Student: What is the target?

Tutor: It is a LysR substrate-binding domain-containing protein from Stenotrophomonas, or possibly one domain of it. The binder is a nanobody.

Student: Here is the target sequence: MQRDELAILHLLPEELGGTCAAENRVFVPPWVAAQKRSIDLLTVLPMMRAGKLNRYSAVPVFRGSSFVPAEIAIHAQDPAGFATTIDIW
And the starting nanobody: EVQLQASGGGLVQAGGSLRLSCAASGSISSLFSSAWYRQSPGKERELVAKSVHPTITYADSVKGRFTISNDAAKNTVDLQMNSLKPEDTAVYYCNAKLRRIPGGSVDLLNVWGQGTQVTVSS

A model of the two together, with the target as the first chain:
Amino acid sequence: MQRDELAILHLLPEELGGTCAAENRVFVPPWVAAQKRSIDLLTVLPMMRAGKLNRYSAVPVFRGSSFVPAEIAIHAQDPAGFATTIDIW
Amino acid sequence: EVQLQASGGGLVQAGGSLRLSCAASGSISSLFSSAWYRQSPGKERELVAKSVHPTITYADSVKGRFTISNDAAKNTVDLQMNSLKPEDTAVYYCNAKLRRIPGGSVDLLNVWGQGTQVTVSS
């Protein structure tokens, strides 16, 4: 029986100033970590560098007693807007 | 409150050098980007130099003569100006986007310093 695999994801990536502090870490399936990094590095960061986004947040949503979030809500804005949600379970 | 304070301007002979400095004060985490602009009377404000890691951009008229840099220990943004020409005479303004990191988020605060006069005599 193959066990489910979890990866550690930094909600605020290092490229945006995030640290390894515990409050910045969540456990997610590896595909979630890969998707989140793609969004952050290929969409959000280039837009911040271009001056199109000045605010960013990544908020995990937990349901029940699971320590794995059910969603990660990503918002970035000012003056442009970007919002997406990664549905995990 | 967060402020940028510019200094280092003044009068200099053509061919000379000046170093402008811009210091951030207040509650901030770090610099995200920094820039210097200048404005001569009757003209639009123009970009002189911009640093958004890892990219540094210079106006064509200053390439090779001006260097933008920052000092993380002092939270300063500097502009080293060499081989100054009379046409470099302007009021110089620093601008920065400063990071604040509340609870796993980042806000970039866009802040302008007050201008500092640079006058280059022939």
């Amino acid at each position: 029986m193959q066990r489910d695999e979890l990866a550690i994801l930094h909600l605020l990536p290092e490229e945006l100033g995030g640290t390894c502090a515990a409050e910045n870490r969540v456990f997610v399936p590896p595909w979630v970590a890969a998707q989140k990094r793609s969004i952050d590095l290929l969409t959000v960061l280039p837009m911040m560098r271009a001056g199109k986004l000045n605010r960013y947040s990544a908020v995990p949503v937990f349901r029940g007693s699971s320590f794995v979030p059910a969603e990660i809500a990503i918002h970035a804005q000012d003056p442009a807007g970007f919002a997406t949600t990664i549905d995990i379970w | 409150e967060v402020q940028l304070q510019a200094s280092g301007g003044g009068l200099v002979q053509a061919g000379g050098s000046l170093r402008l400095s811009c210091a951030a004060s207040g509650s901030i985490s770090s610099l995200f980007s920094s820039a210097w602009y200048r404005q001569s009377p009757g003209k639009e404000r123009e970009l002189v130099a911009k640093s958004v890691h890892p990219t540094i951009t210079y106006a064509d008229s200053v390439k090779g003569r001006f260097t933008i840099s920052n000092d993380a220990a002092k939270n300063t943004v500097d502009l080293q100006m060499n081989s100054l020409k009379p046409e470099d005479t302007a009021v110089y303004y620093c601008n920065a986007k400063l990071r604040r990191i509340p609870g796993g988020s980042v806000d970039l605060l866009n802040v302008w310093g007050q201008g500092t006069q640079v006058t280059v005599s022939s």
Numbering runs sequentially along each chain, with no antibody scheme. Where is the site?

Tutor: It spans the target's helical residues Leu16, Leu45, Met48 and Arg49, the strand from Asn54 to Ala58, and loop residues Leu12 and Gly17. The binder's CDR1 and CDR2 meet Arg49, while CDR3 follows the strand. All structures and binding changes here are computed, and none is confirmed by measurement.

Student: What do p.Ser33Thr and p.Leu98Asp do?

Tutor: They are predicted to improve binding, and this becomes the parent sequence, the best so far, on which later rounds build. Neither position, in CDR1 and CDR3 respectively, holds a steady contact before or after. The binder's Val106 even stops packing against target Tyr56, so the contacts don't explain the gain.

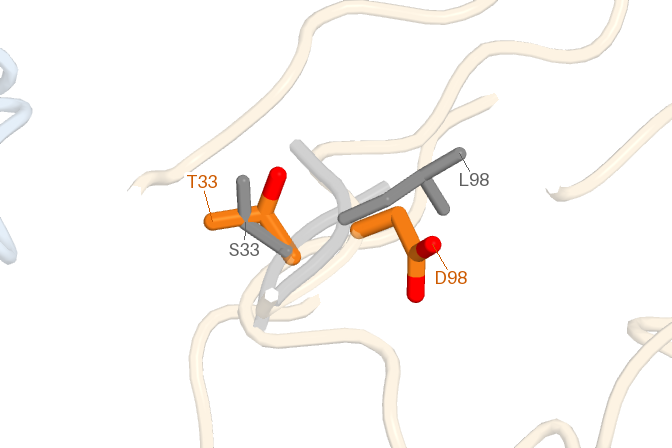
p.Ser33Thr and p.Leu98Asp, with old side chains gray and new ones orange; target residues, blue in these close-ups, are too distant to appear. The close-ups each come from a single predicted structure, whose polar contacts are dashed; only those that persist from model to model count as bonds in the text.

Student: What about p.Phe32Lys with p.His53Trp?

Tutor: The modelled interface deteriorates sharply, with no reliable placement of the binder. In the parent sequence, CDR1's Phe32 rests against target Leu16, Leu45, Met48 and Arg49, and CDR2's His53 has a backbone hydrogen bond to Arg49. Lysine probably suits that greasy patch and its positive arginine poorly, though bulky tryptophan may contribute.

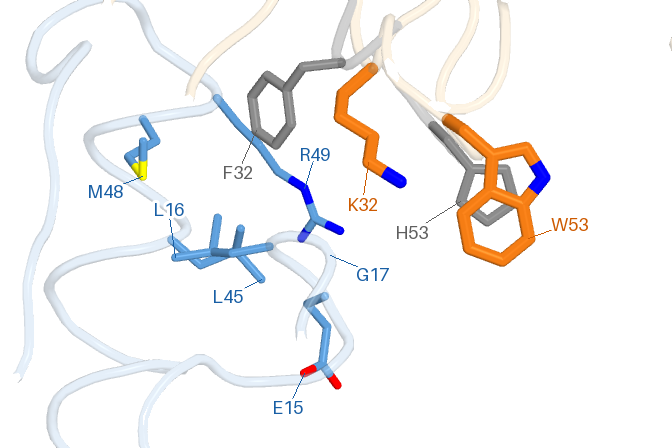
p.Phe32Lys and p.His53Trp overlaid on the parent pose, near target Leu16, Leu45, Met48 and Arg49.

Student: And p.Phe32Leu with p.Leu108Met?

Tutor: This pair is predicted to impair binding severely, and the pose becomes uncertain. CDR3's Leu108 normally lies against target Met48 and Asn54, bonding backbone to backbone with the latter. Both replacements stay hydrophobic, which suggests shape matters at one position or both.

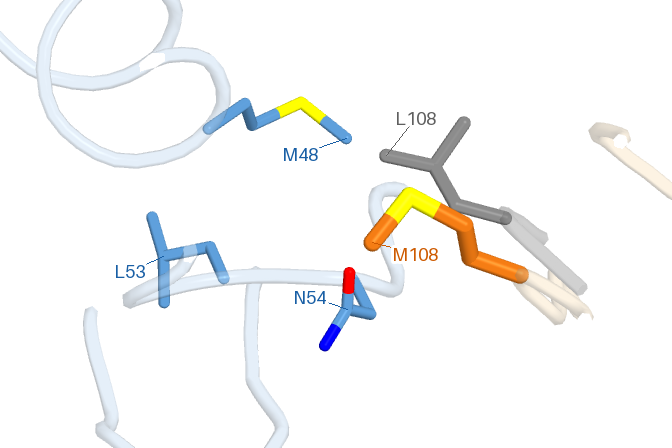
p.Leu108Met overlaid on the parent pose, beside target Met48, Leu53 and Asn54.

Student: Suppose those positions take p.Phe32Gly and p.Leu108Gly?

Tutor: That is predicted to be highly deleterious, leaving no dependable pose. Glycine removes two side chains that cover target Met48 and may also loosen the loops.

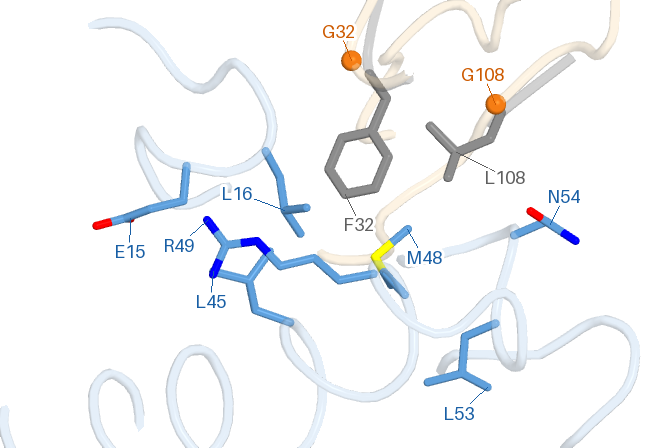
p.Phe32Gly and p.Leu108Gly overlaid on the parent pose, around target Leu45, Met48 and Asn54.

Student: How do p.Phe32Tyr, p.His53Gln and p.Pro54Ser fare?

Tutor: Predicted binding falls steeply, and the binder cannot be placed with confidence. All three original residues meet target Arg49, Pro54 only lightly. The added hydroxyl or a more flexible CDR2 could be responsible.

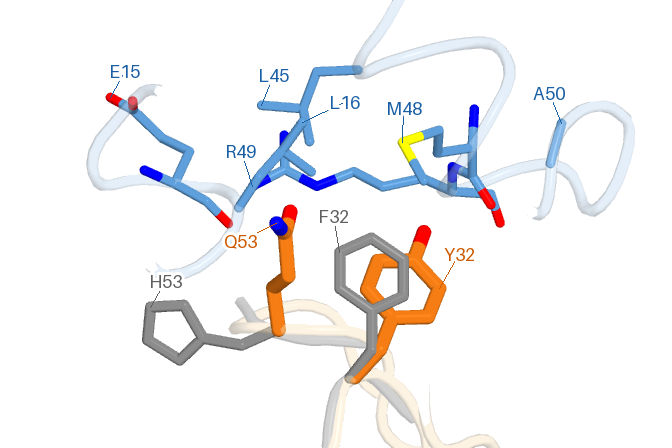
p.Phe32Tyr and p.His53Gln overlaid on the parent pose, near target Leu16, Met48 and Arg49.

Student: What happens with p.Val52Ala, p.Pro54His and p.Leu108Met?

Tutor: The modelled interface deteriorates greatly, and no clear pose emerges. Alanine trims the CDR2 valine that leans on target Arg49, histidine replaces a rigid proline, and methionine alters the shape facing Met48. Their effects cannot be separated.

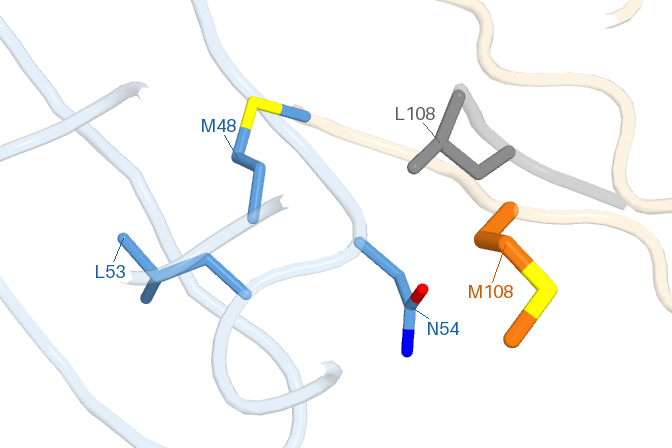
p.Leu108Met overlaid on the parent pose, with target Met48, Leu53 and Asn54.

Student: And p.Ser105Asp with p.Leu108Thr?

Tutor: They are predicted to impair binding heavily, leaving the docking in doubt. CDR3's Ser105 only grazes target Tyr56 and Ser57. Shorter, polar threonine plausibly covers Met48 less well than leucine, though the new charge may also matter.

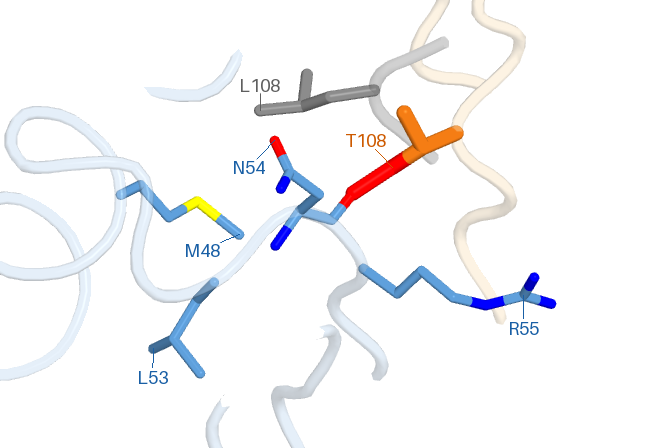
p.Leu108Thr near target Met48, Asn54 and Arg55.

Student: What of p.Pro54Ser with p.Ile101Pro?

Tutor: A strongly deleterious effect is predicted, without a trustworthy pose. CDR3's Ile101 sits against target Leu12 and Gly17. Proline offers less reach and restricts the backbone, while serine may relax CDR2 beside Arg49.

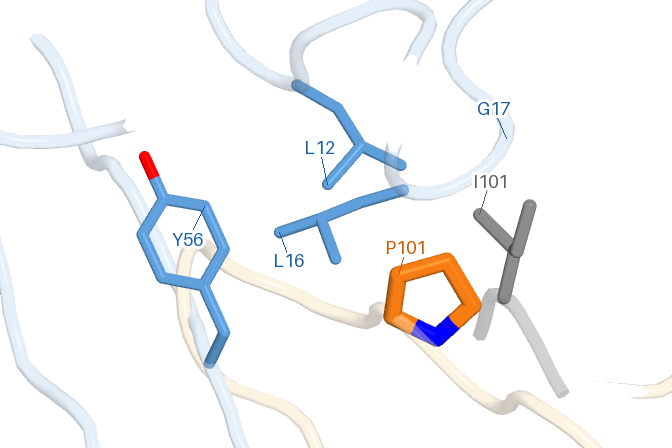
p.Ile101Pro overlaid on the parent pose, near target Leu12, Gly17 and Tyr56.

Student: How about p.Phe32Leu with p.Ser105Asn?

Tutor: Binding is predicted to suffer badly, and the placement is unreliable. Leucine may not fill the space of the ring between target Leu16 and Met48, although asparagine could also disturb the light contact with the strand.

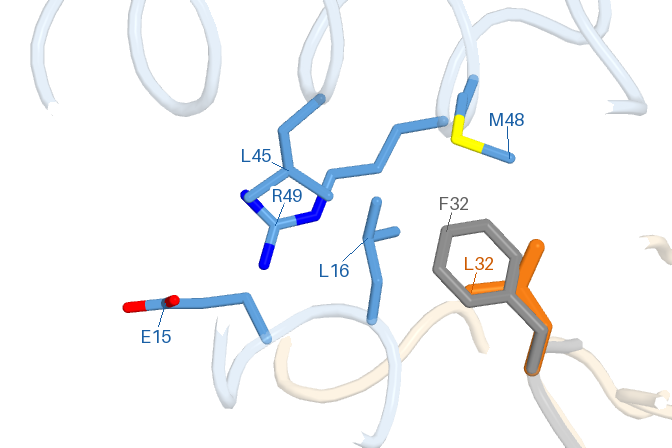
p.Phe32Leu overlaid on the parent pose, among target Leu16, Leu45, Met48 and Arg49.

Student: What follows from p.Phe32Asp, p.Val52Gln and p.His53Gly?

Tutor: The modelled interface deteriorates drastically, with no settled pose. All three positions contact target Arg49. Aspartate might seem a good partner for it, but would probably bury charge against Leu16, Leu45 and Met48.

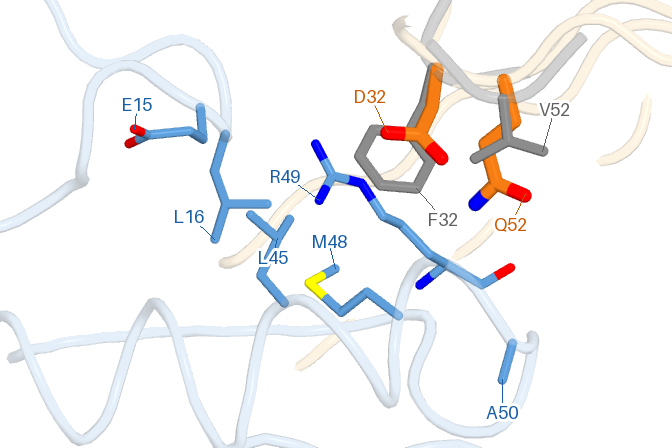
p.Phe32Asp and p.Val52Gln overlaid on the parent pose, near target Leu45, Met48 and Arg49.

Student: And p.Arg99Glu, p.Ser105Ala and p.Asp107Trp in CDR3?

Tutor: Together they are predicted to be very deleterious, and the pose is unresolved. In the parent sequence, Arg99 lies against target Leu16 and Gly17, and Asp107 forms a salt bridge with Arg55. Tryptophan cannot keep that bridge, and glutamate reverses a charge near target Glu15; either may hurt.

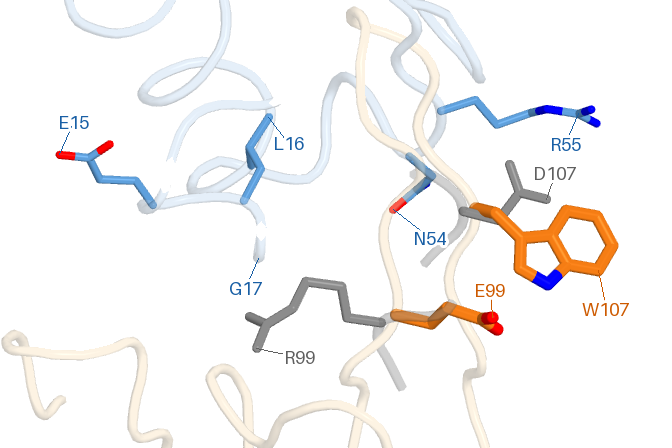
p.Arg99Glu and p.Asp107Trp overlaid on the parent pose, near target Glu15, Leu16, Gly17 and Arg55.

Student: What do p.Ser30Asn, p.Pro102Gly and p.Asn110Asp do?

Tutor: They are predicted to be beneficial and join the parent sequence. None of these positions, the first in CDR1 and the others in CDR3, makes steady contact before or after. However, the binder's Gly104 gains a backbone-to-backbone hydrogen bond with target Ala58, while Arg99 loses contact with Gly17. Perhaps glycine lets the loop settle along the strand, but no replacement can be credited alone.

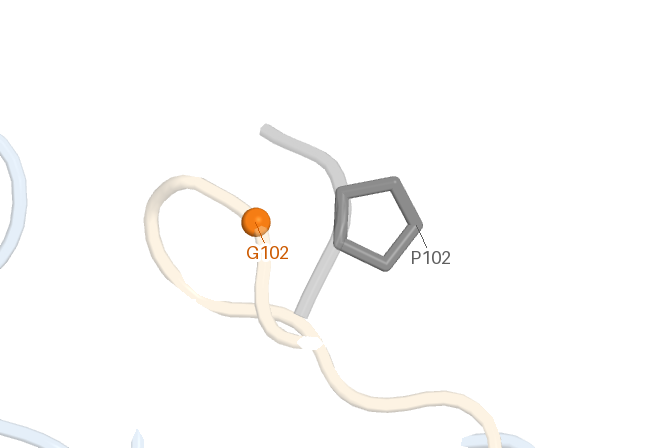
p.Pro102Gly, with no target residue near enough to draw.

Student: What about p.Phe32Gln with p.Ser105Phe?

Tutor: This round is predicted to impair binding greatly. Gln32 keeps none of the ring's steady contacts, whereas Phe105 still meets target Ser57 and the binder's Gly104 gains a backbone hydrogen bond to Asn24. The lost hydrophobic packing seems the likelier cause.

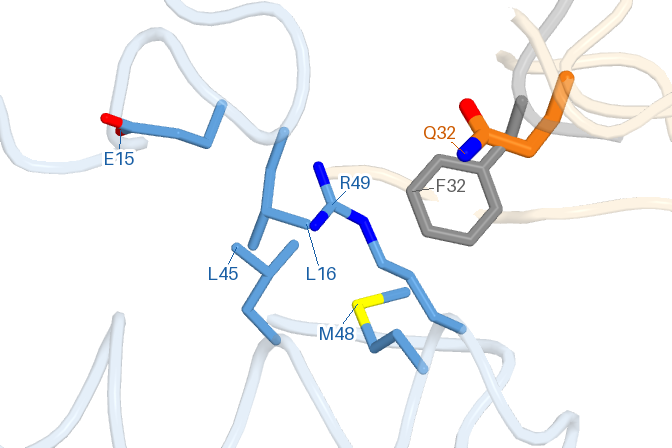
p.Phe32Gln near target Leu16, Leu45, Met48 and Arg49.

Student: And p.Arg99His, p.Gly103Met and p.Leu108Ile?

Tutor: The modelled interface deteriorates severely, and the binder's position is uncertain. In the parent sequence, Arg99 meets target Leu16 and CDR3's Gly103 brushes Glu23. Isoleucine branches nearer the backbone than leucine and may fit Met48 and Asn54 poorly, but the other replacements could contribute.

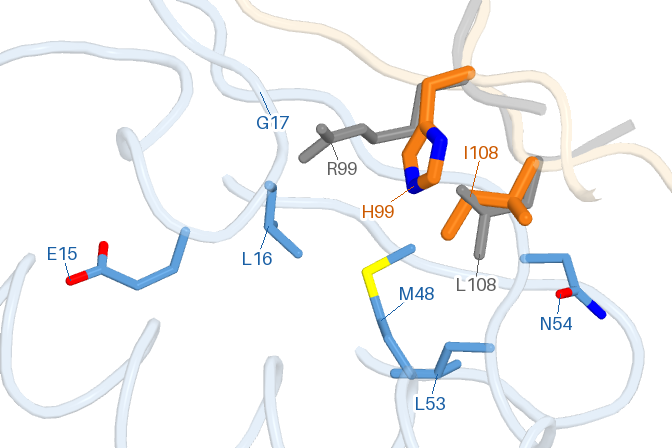
p.Leu108Ile and p.Arg99His near target Leu16, Gly17, Met48 and Asn54.

Student: How do p.Phe32Tyr, p.Gly103Pro and p.Gly104Ser fare?

Tutor: They are predicted to be deleterious, though less dramatically. Pro103 presses against target Glu23, and Ser104 keeps the backbone bond to Ala58, adds another bond to it and reaches Leu11. But Tyr32 retains only Leu16 and Arg49, and the binder's Ile101 loses Leu12. The new contacts apparently fail to offset the lost hydrophobic ones.

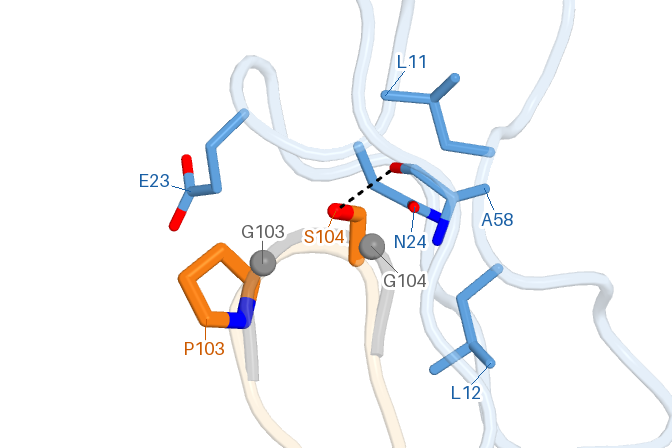
p.Gly104Ser and p.Gly103Pro near target Leu11, Leu12, Glu23 and Ala58.

Student: What about p.Leu31Phe with p.Gly103Ala?

Tutor: The modelled interface improves, and both are carried forward. CDR1 position 31 has no steady contact either way, and Ala103 merely brushes target Glu23, as glycine does. The contacts offer no explanation.

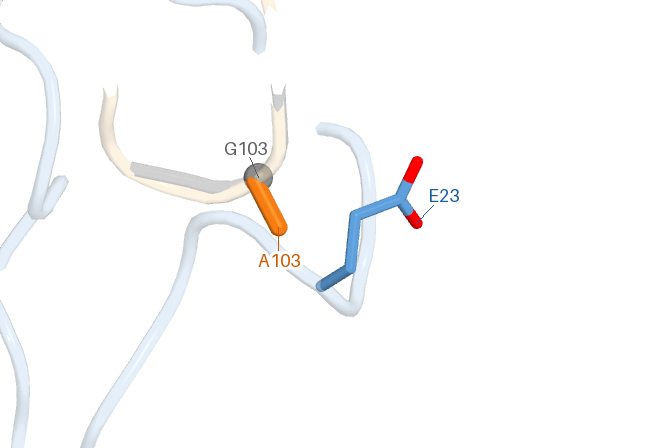
p.Gly103Ala beside target Glu23.

Student: Which design is best overall?

Tutor: That one, combining p.Ser30Asn, p.Leu31Phe, p.Ser33Thr, p.Leu98Asp, p.Pro102Gly, p.Gly103Ala and p.Asn110Asp. It is predicted to bind far better than the start, with a confidently modelled interface.

Its sequence is: EVQLQASGGGLVQAGGSLRLSCAASGSISNFFTSAWYRQSPGKERELVAKSVHPTITYADSVKGRFTISNDAAKNTVDLQMNSLKPEDTAVYYCNAKDRRIGAGSVDLLDVWGQGTQVTVSS

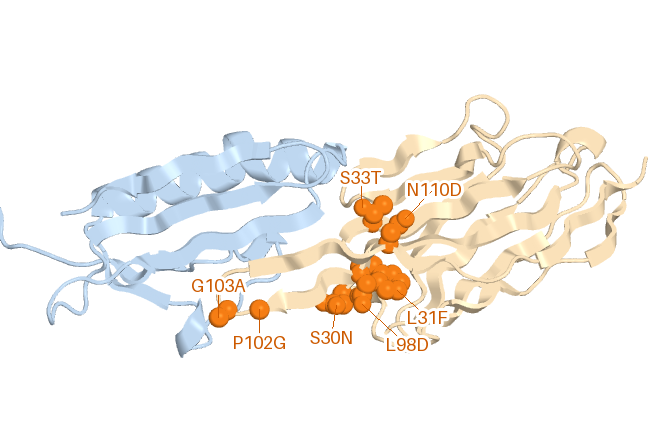
The final complex, with the target pale blue, the binder pale orange and side chains that differ from the start as orange spheres.

Student: So what does this target want from a binder?

Tutor: The predictions favor phenylalanine at binder position 32, against target Leu16, Leu45, Met48 and Arg49, and leucine at 108, against Met48 and Asn54. They favor hydrophobic Ile101 and Val106 over target Leu12, and a CDR3 backbone pairing with Ala58, Tyr56 and Asn54 through Gly104, Val106 and Leu108. The binder's Val52, His53 and Thr55 hydrogen-bond to target Arg49, and its Lys97 to Asn54.

Avoid shrinking, reshaping or adding polarity at 32 and 108, and be wary of disturbing the CDR2 residues around Arg49. Every round that touches them fares worse in the predictions, though always with several replacements at once. The predicted gains come from positions with little or no direct contact, with the central packing residues left in place.